A binder for this site on the glycine cleavage system H protein from Eubacteriales has to solve a mixed chemical problem. The surface combines strands and loops, with acidic, basic and nonpolar side chains close together, and polar groups that give up their water need new partners in return. We begin with a helical minibinder of 92 residues.

Target sequence: MKIGEWDFPEELLYDDHHQWLKREDETVTVGLTDYGQYTRGDILYLSLPEAGAQVKAGEAVGSLETGKWVGRFYAPQTGEICAVNAEVLANTRLINQDPYGQGWLFKMKTHLFEGQLLMSVEQLKVWLDRELEREKACDV

Starting binder: GRLERFFEVAYEALKRSPERAEEIVRRFLRLAVERGLSDDFRVQKAKRKLLEALRKGASAEELAELMEKIIEVASRVSDEADEVVEEFIRQQ

Folding the sequences together gives this model.
């Protein structure tokens, strides 16, 4: 589905940190959305979590830097980090060029799929429209 | 107050070493990440304005004002701002 100029696969789930989730059984793959990578810019530095780490939903698990953005990315679910994408460490541009494919950030195992702020693409459209209005109105 | 002291320290560091402005600004932002300063959308907008000003070659005063703005906005939404201020001042 296209929201504005950005693509959002209909089969994915989305959080309120501009991250996508793909669930396959108890494994969740996480990456930045098309909007998330676009608004952050070209990734220059990336810190990924360690495989084996136990994390809670909403916990910051890594960081990234661009020419115009410095900040964190998050575990969308409680569980264990089971893989990180070594290819994006070697070529951070994959996050920008193929955010839903080769640009994934990490995978985690979760036994309980807790309903943090997870959205379908239809719910994401409503949420993103609201966020864009909120950001435009923000006087900082 | 804390914000005024933070501004003064940031301004003097940037004024003393204008060729190191990007290093100083990015080190401040990394410190904020390390100390868990909020990623609330208002704080993120303030961070983007700082990085944009840096890319445009903004003055030491403008950069220090924008760094102070990040602390001010973050203080409204989280408690971690004091640690970032104290550590930044210590590093200068």
């Amino acid at each position: 589905m296209k929201i504005g100029e950005w693509d959002f696969p209909e089969e994915l789930l989305y959080d309120d940190h501009h991250q996508w989730l793909k669930r396959e059984d108890e494994t969740v793959t996480v990456g930045l959305t098309d909007y998330g990578q676009y608004t952050r810019g070209d990734i220059l530095y990336l810190s990924l979590p360690e495989a084996g780490a136990q994390v809670k939903a909403g916990e910051a698990v890594g960081s990234l830097e661009t020419g115009k953005w410095v900040g964190r990315f998050y575990a969308p679910q409680t569980g264990e980090i089971c893989a990180v994408n070594a290819e994006v460490l070697a070529n951070t541009r994959l996050i920008n060029q193929d955010p839903y494919g080769q640009g994934w950030l990490f995978k985690m195992k979760t036994h309980l799929f807790e309903g943090q702020l997870l959205m379908s693409v239809e719910q994401l459209k409503v949420w993103l429209d609201r966020e864009l209005e909120r950001e435009k109105a923000c006087d900082v | 107050g804390r914000l005024e002291r933070f501004f003064e320290v940031a301004y003097e560091a940037l004024k003393r070493s204008p060729e190191r402005a990007e290093e100083i600004v990015r080190r401040f932002l990394r410190l904020a990440v390390e100390r868990g300063l909020s990623d609330d959308f208002r704080v993120q907008k303030a961070k983007r304005k700082l990085l944009e000003a840096l890319r445009k070659g903004a003055s030491a005063e403008e950069l220090a004002e924008l760094m102070e703005k990040i602390i001010e906005v973050a203080s409204r939404v989280s408690d971690e701002a004091d640690e970032v201020v104290e550590e930044f001042i210590r590093q200068q």

All structures and binding effects here are computed, and however plausible, they have not been measured. Each design is compared with the parent sequence, the best one so far. Residues belong to the binder unless marked as the target's.

## Design 1

The changes are L29->D/R42->H. L29, in helix 2, lies against target V70, and R42, in helix 3, against target C138. The prediction: a much worse binder. No reliable complex emerges. Aspartate probably makes a poor neighbor for a nonpolar valine, though the shorter histidine may share the blame.

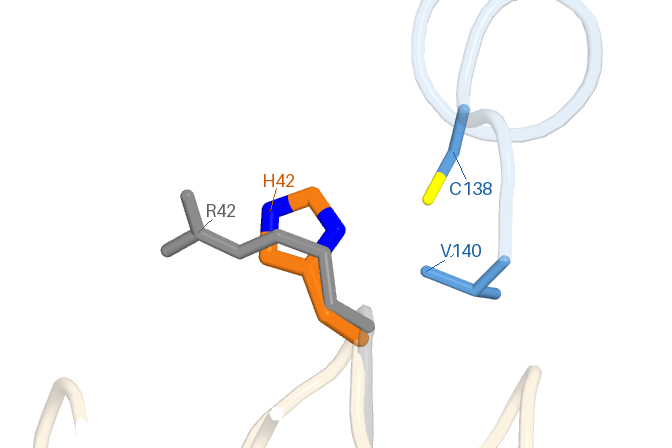
R42->H is overlaid on the parent's pose near target C138 and V140, with the old side chain gray, the new one orange and target residues blue. Throughout, dashed lines are the polar contacts of just the one model drawn; some don't hold up in repeat predictions, and the text doesn't count them.

## Design 2

In K49->M/K69->I, both lysines, from helices 3 and 4, touch target V140, and K49 also hydrogen-bonds to its backbone. The pair greatly weakens predicted binding, leaving the pose uncertain. Nonpolar side chains might seem to suit a valine, but methionine cannot replace lysine's hydrogen bond, which may be the cost.

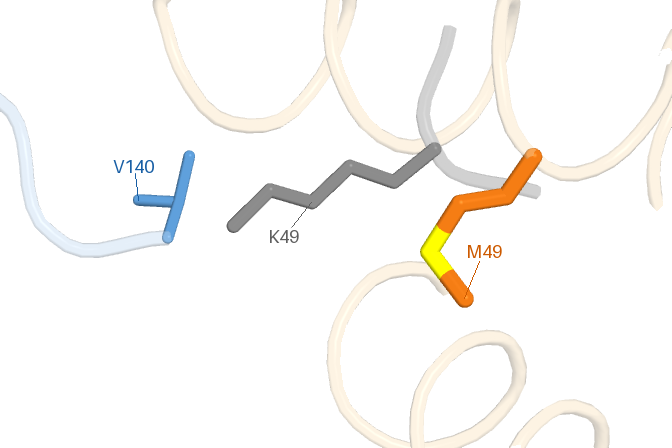
K49->M is overlaid on the parent's pose beside target V140.

## Design 3

Next comes D39->H/K45->W. D39, in a loop, forms a salt bridge with target R72, and both touches and hydrogen-bonds to target Y74. K45, in helix 3, bonds to the backbone of target E135 and C138 while resting on C138 and V140. Afterward the binder is expected to hold on far more loosely than the parent sequence, with no dependable pose. Both charges are gone, and a rigid indole is unlikely to reach the carbonyls as lysine does.

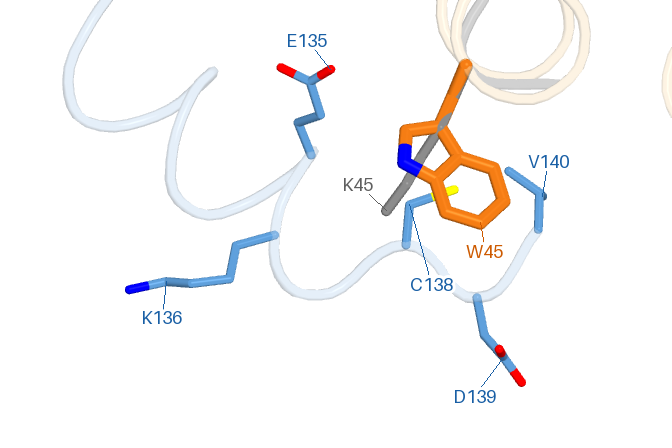
K45->W is overlaid on the parent's pose near target E135, C138 and V140.

## Design 4

D39->I/F41->L alters the aspartate that meets target R72 and Y74, and a helix 3 ring lying on target R134 and C138. Computationally, this binder compares unfavorably with the parent sequence. I39 makes no lasting contact and L41 keeps only target R134. Elsewhere, K47 and R55 gain contacts while R30, Q44 and K49 lose some. Losing the polar bonds at position 39 may let the binder shift.

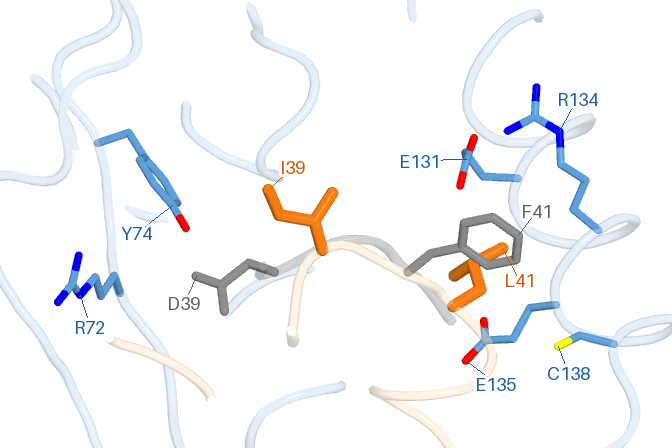
D39->I and F41->L are shown with target R72, Y74, R134 and C138.

## Design 5

R48->V/L51->K changes helix 3, where R48 grazes target K68, W69 and E135, and L51 sits against target K68 and W69. The pair is predicted to reduce affinity sharply, and no pose can be trusted. A likely reason is that lysine brings positive charge beside target K68, although valine also suits a helix poorly.

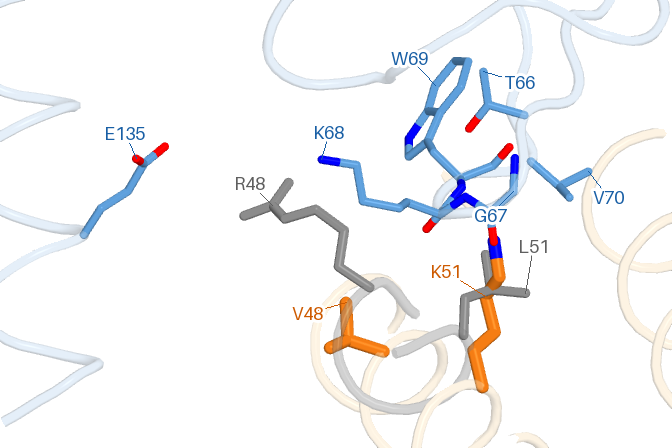
R48->V and L51->K are shown with target K68, W69 and E135.

## Design 6

D39->T/L51->K replaces the partners of target R72 and Y74 and of target K68 and W69. The modelled result: a far worse binder, without a settled pose. Lysine at 51 again accompanies a loss, but so does removing the carboxylate at 39, so either could be responsible.

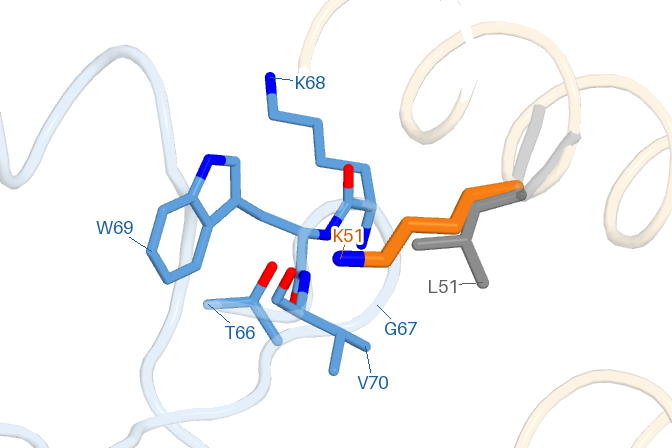
L51->K is overlaid on the parent's pose near target K68 and W69.

## Design 7

D39->M/L51->A changes the same residues, which face target R72 and Y74 and target K68 and W69. This greatly weakens computed binding, and the binder finds no clear placement. Methionine is a poor hydrogen-bond acceptor, and alanine presumably leaves much of the target's tryptophan uncovered.

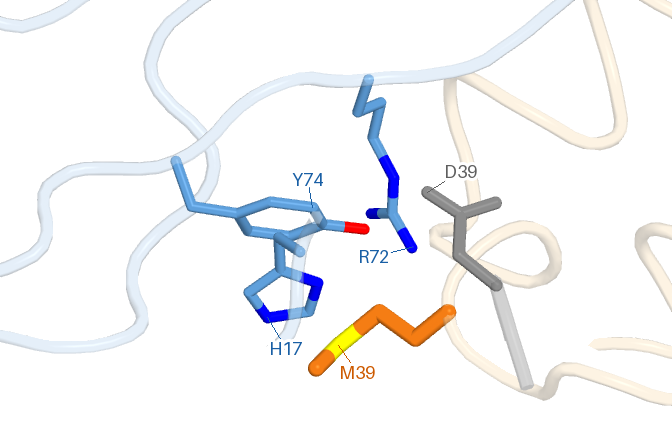
D39->M is overlaid on the parent's pose near target H17, R72 and Y74.

## Design 8

The changes are R26->P/F41->L. R26, in helix 2, forms a salt bridge with target E65 and bonds to the backbone of target T66; F41 rests on target R134 and C138. The modelled binder grips much more loosely than the parent sequence and has no reliable pose. Proline can make neither of arginine's bonds and tends to break helices, making it the likelier cause.

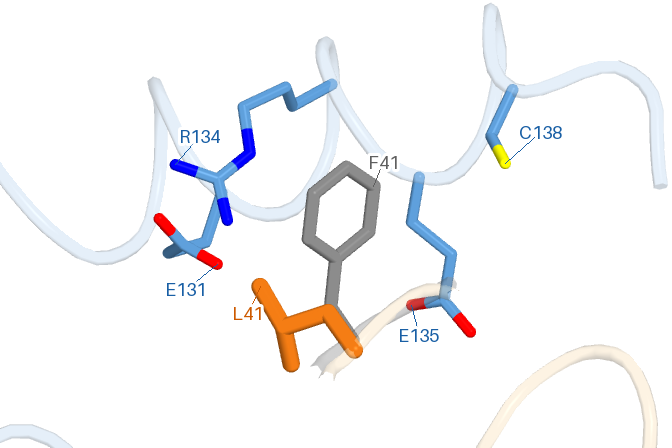
F41->L is overlaid on the parent's pose near target R134, E135 and C138.

## Design 9

In L29->Y/V33->Q, the original helix 2 residues cover a target strand, L29 at V70 and V33 at G71 and R72. In the calculation, this design compares very unfavorably with the parent sequence, and its pose is unresolved. Both replacements are larger and more polar, and may keep the helix from lying close.

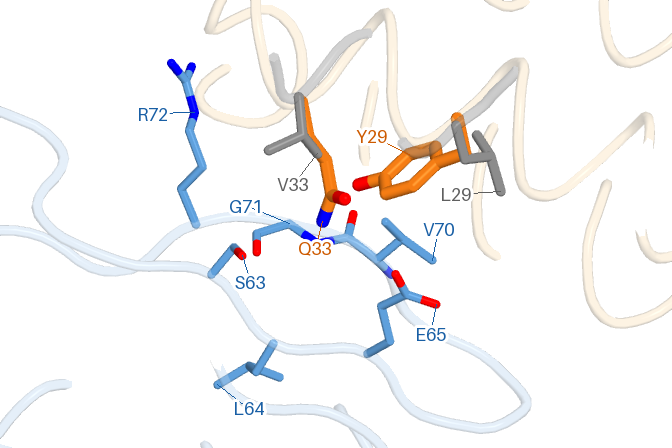
L29->Y and V33->Q are overlaid on the parent's pose along target V70, G71 and R72.

## Design 10

E19->G/K47->Q pairs a loop residue that makes no lasting target contact with a helix 3 lysine that only brushes target V70. It is predicted to enhance affinity greatly, and becomes the parent sequence.

Q47 hydrogen-bonds to the backbone of target V70. R48 gains a bond to the backbone of target T39, though it also nears the like charge of target K68. A neutral amide plausibly suits this strand edge, where target K68 and R72 already supply positive charge. G19 stays off the interface, but an indirect contribution cannot be excluded.

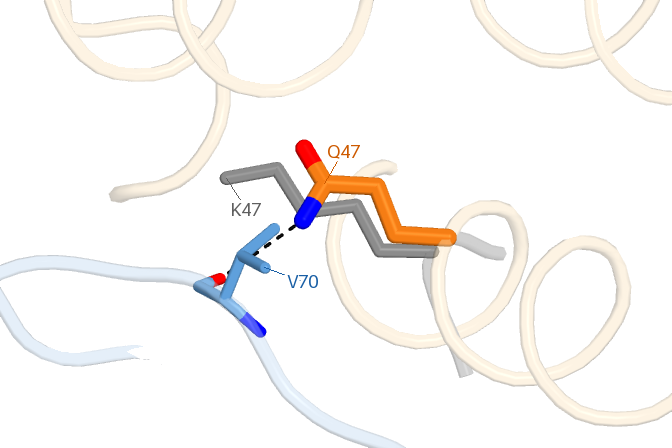
K47->Q is shown beside target V70.

## Design 11

R26->K/L51->I makes conservative changes to the arginine bonded to target E65 and T66 and the leucine against target K68 and W69. The prediction: a much worse binder, with no trustworthy pose. Shape may matter as well as chemical class, since lysine lacks arginine's spread of hydrogen-bond donors and isoleucine branches nearer the backbone than leucine.

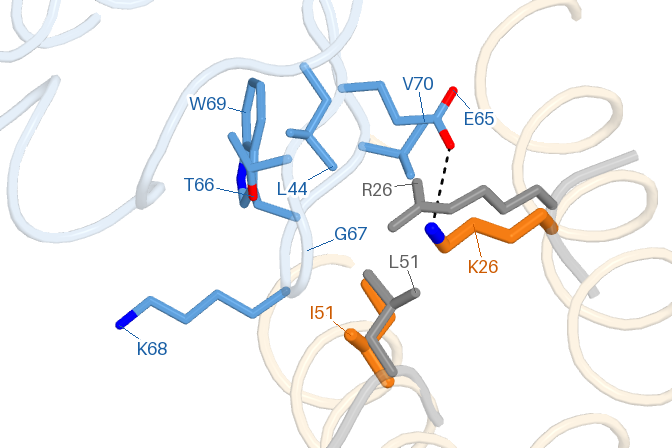
R26->K and L51->I are shown with target E65, T66, K68 and W69.

## Design 12

L51->F/A58->K changes the leucine on target K68 and W69 and a loop alanine with no regular target contact. Predicted binding is essentially unchanged, so the parent sequence stays. F51 spreads across target G67, K68, W69 and V70, while K58 remains uninvolved. Q47 settles against target W69 and V70 as Q44 loses its packing on W69, so gains and losses may cancel.

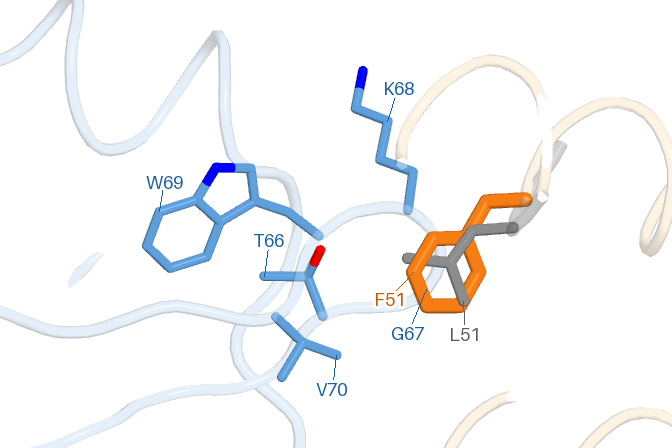
L51->F is shown against target G67, K68, W69 and V70.

## Design 13

In V33->A/L51->F, the valine now lies on target V70, G71 and R72, and the leucine on target K68 and W69. The binder is expected to hold on more tightly, and becomes the new parent sequence.

A33 keeps target V70 and G71, and F51 again spans target G67 through V70. S38 gains a bond to the backbone of target V70, and R48 moves its bond from the backbone of target T39 to the side chain. D39 loses its salt bridge and K69 its contact with target V140. Since F51 brought no gain alongside K58, the smaller residue at 33 probably helps, perhaps by letting the binder sit closer, but it is never tested alone.

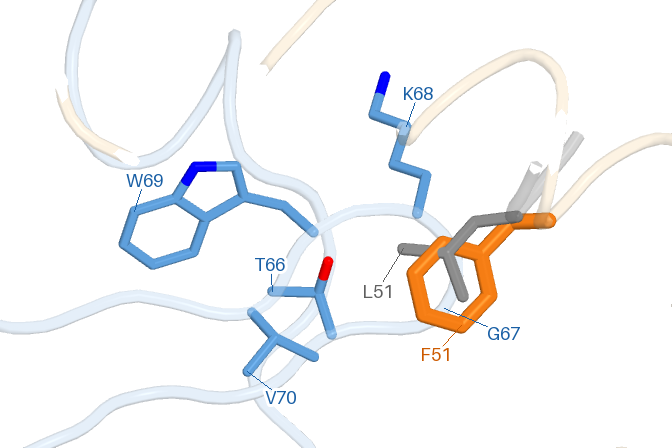
L51->F is shown with the target segment from T66 to V70.

## Design 14

E34->A/F41->V changes a helix 2 glutamate that skims target R72 and the ring now resting on target R134, E135 and C138. Computationally, the design binds comparably to the parent sequence, which is retained. A34 remains marginal, and V41 touches only target E135. The ring's wider contact seems dispensable here, unless A34 offsets its loss.

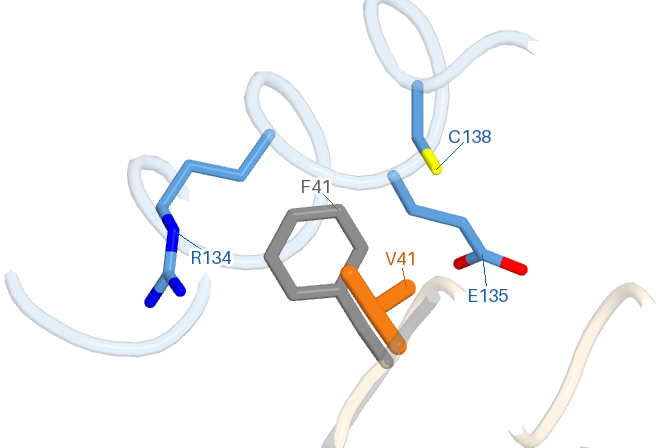
F41->V is shown with target R134, E135 and C138.

## Design 15

R26->F/F51->L replaces the arginine bonded to target E65 and T66 and the ring spanning target G67 through V70. It is predicted to reduce affinity steeply. F26 lies against target E65 and V70 without polar bonds, L51 no longer reaches target V70, and R48 loses its bond to target T39. Leucine served in earlier parents, so losing arginine is probably the larger cost.

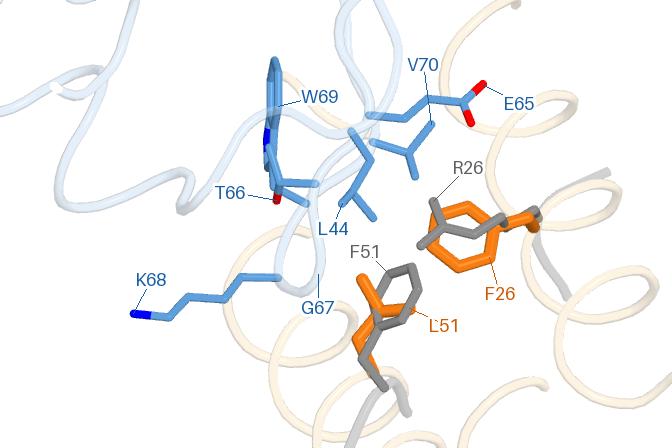
R26->F and F51->L are shown with target E65, T66, W69 and V70.

## Design 16

L29->K/D39->E changes the leucine on target V70 and the aspartate that still touches and bonds to target Y74. The computed verdict: a far worse binder, with no dependable pose. Lysine puts charge against a nonpolar surface, and glutamate, though still acidic, may be too long for aspartate's place.

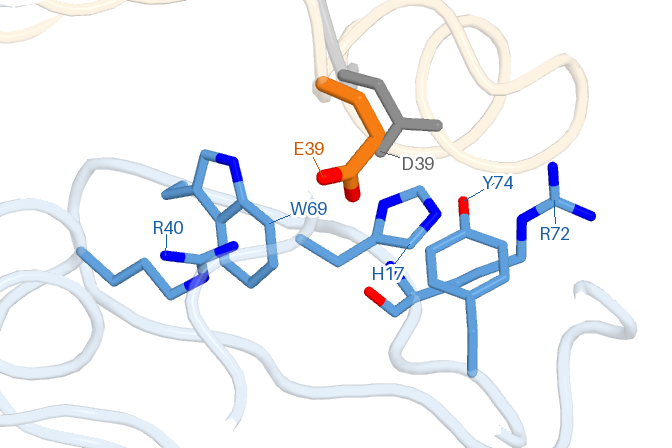
D39->E is overlaid on the parent's pose near target R72 and Y74.

## Design 17

In A33->V/K45->W, the alanine sits on target V70 and G71, and the lysine bonds to the backbone of target E135 and C138. The pair severely weakens predicted binding and leaves the pose undetermined. Valine was accommodated in earlier parents, so suspicion falls mainly on tryptophan.

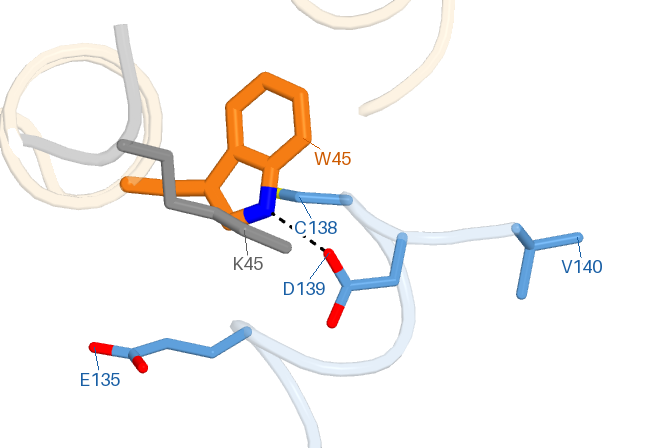
K45->W is overlaid on the parent's pose near target E135, C138 and V140.

## What the target asks of a binder

The best sequence is design 13, carrying E19->G/V33->A/K47->Q/L51->F. It is predicted to bind far better than the starting binder, with a confidently modelled interface.

Final binder: GRLERFFEVAYEALKRSPGRAEEIVRRFLRLAAERGLSDDFRVQKAQRKLFEALRKGASAEELAELMEKIIEVASRVSDEADEVVEEFIRQQ

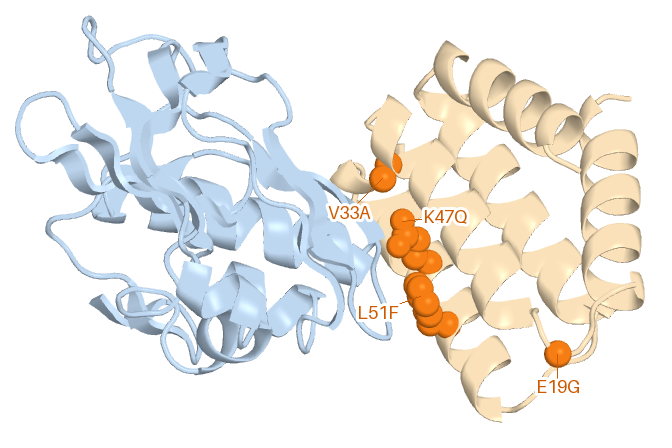
The final complex is shown with the target pale blue, the binder pale orange and the changed side chains as orange spheres.

Because changes come in pairs, each position's preference is an inference. Around target G67 through G71, the predictions favor close nonpolar packing: leucine at 29, a small residue such as alanine at 33, and phenylalanine or leucine at 51. Glutamine at 47 and serine at 38 add hydrogen bonds to the backbone of target V70.

Around this center, they favor keeping the polar partners: R26 for target E65 and T66, D39 for target Y74, and K45 and K49 for the backbone of the target's C-terminal end. R30 and R48 also make polar bonds, to target E65 and T39. Positions 34, 41 and 58 appear more tolerant.

The predictions argue against charge at 29 or 51, large polar residues at 29 and 33, and trading the hydrogen-bonding side chains at 26, 39, 45 or 49 for nonpolar ones. Even the close substitutes at 26, 39 and 51 occur only in designs predicted to bind much more weakly.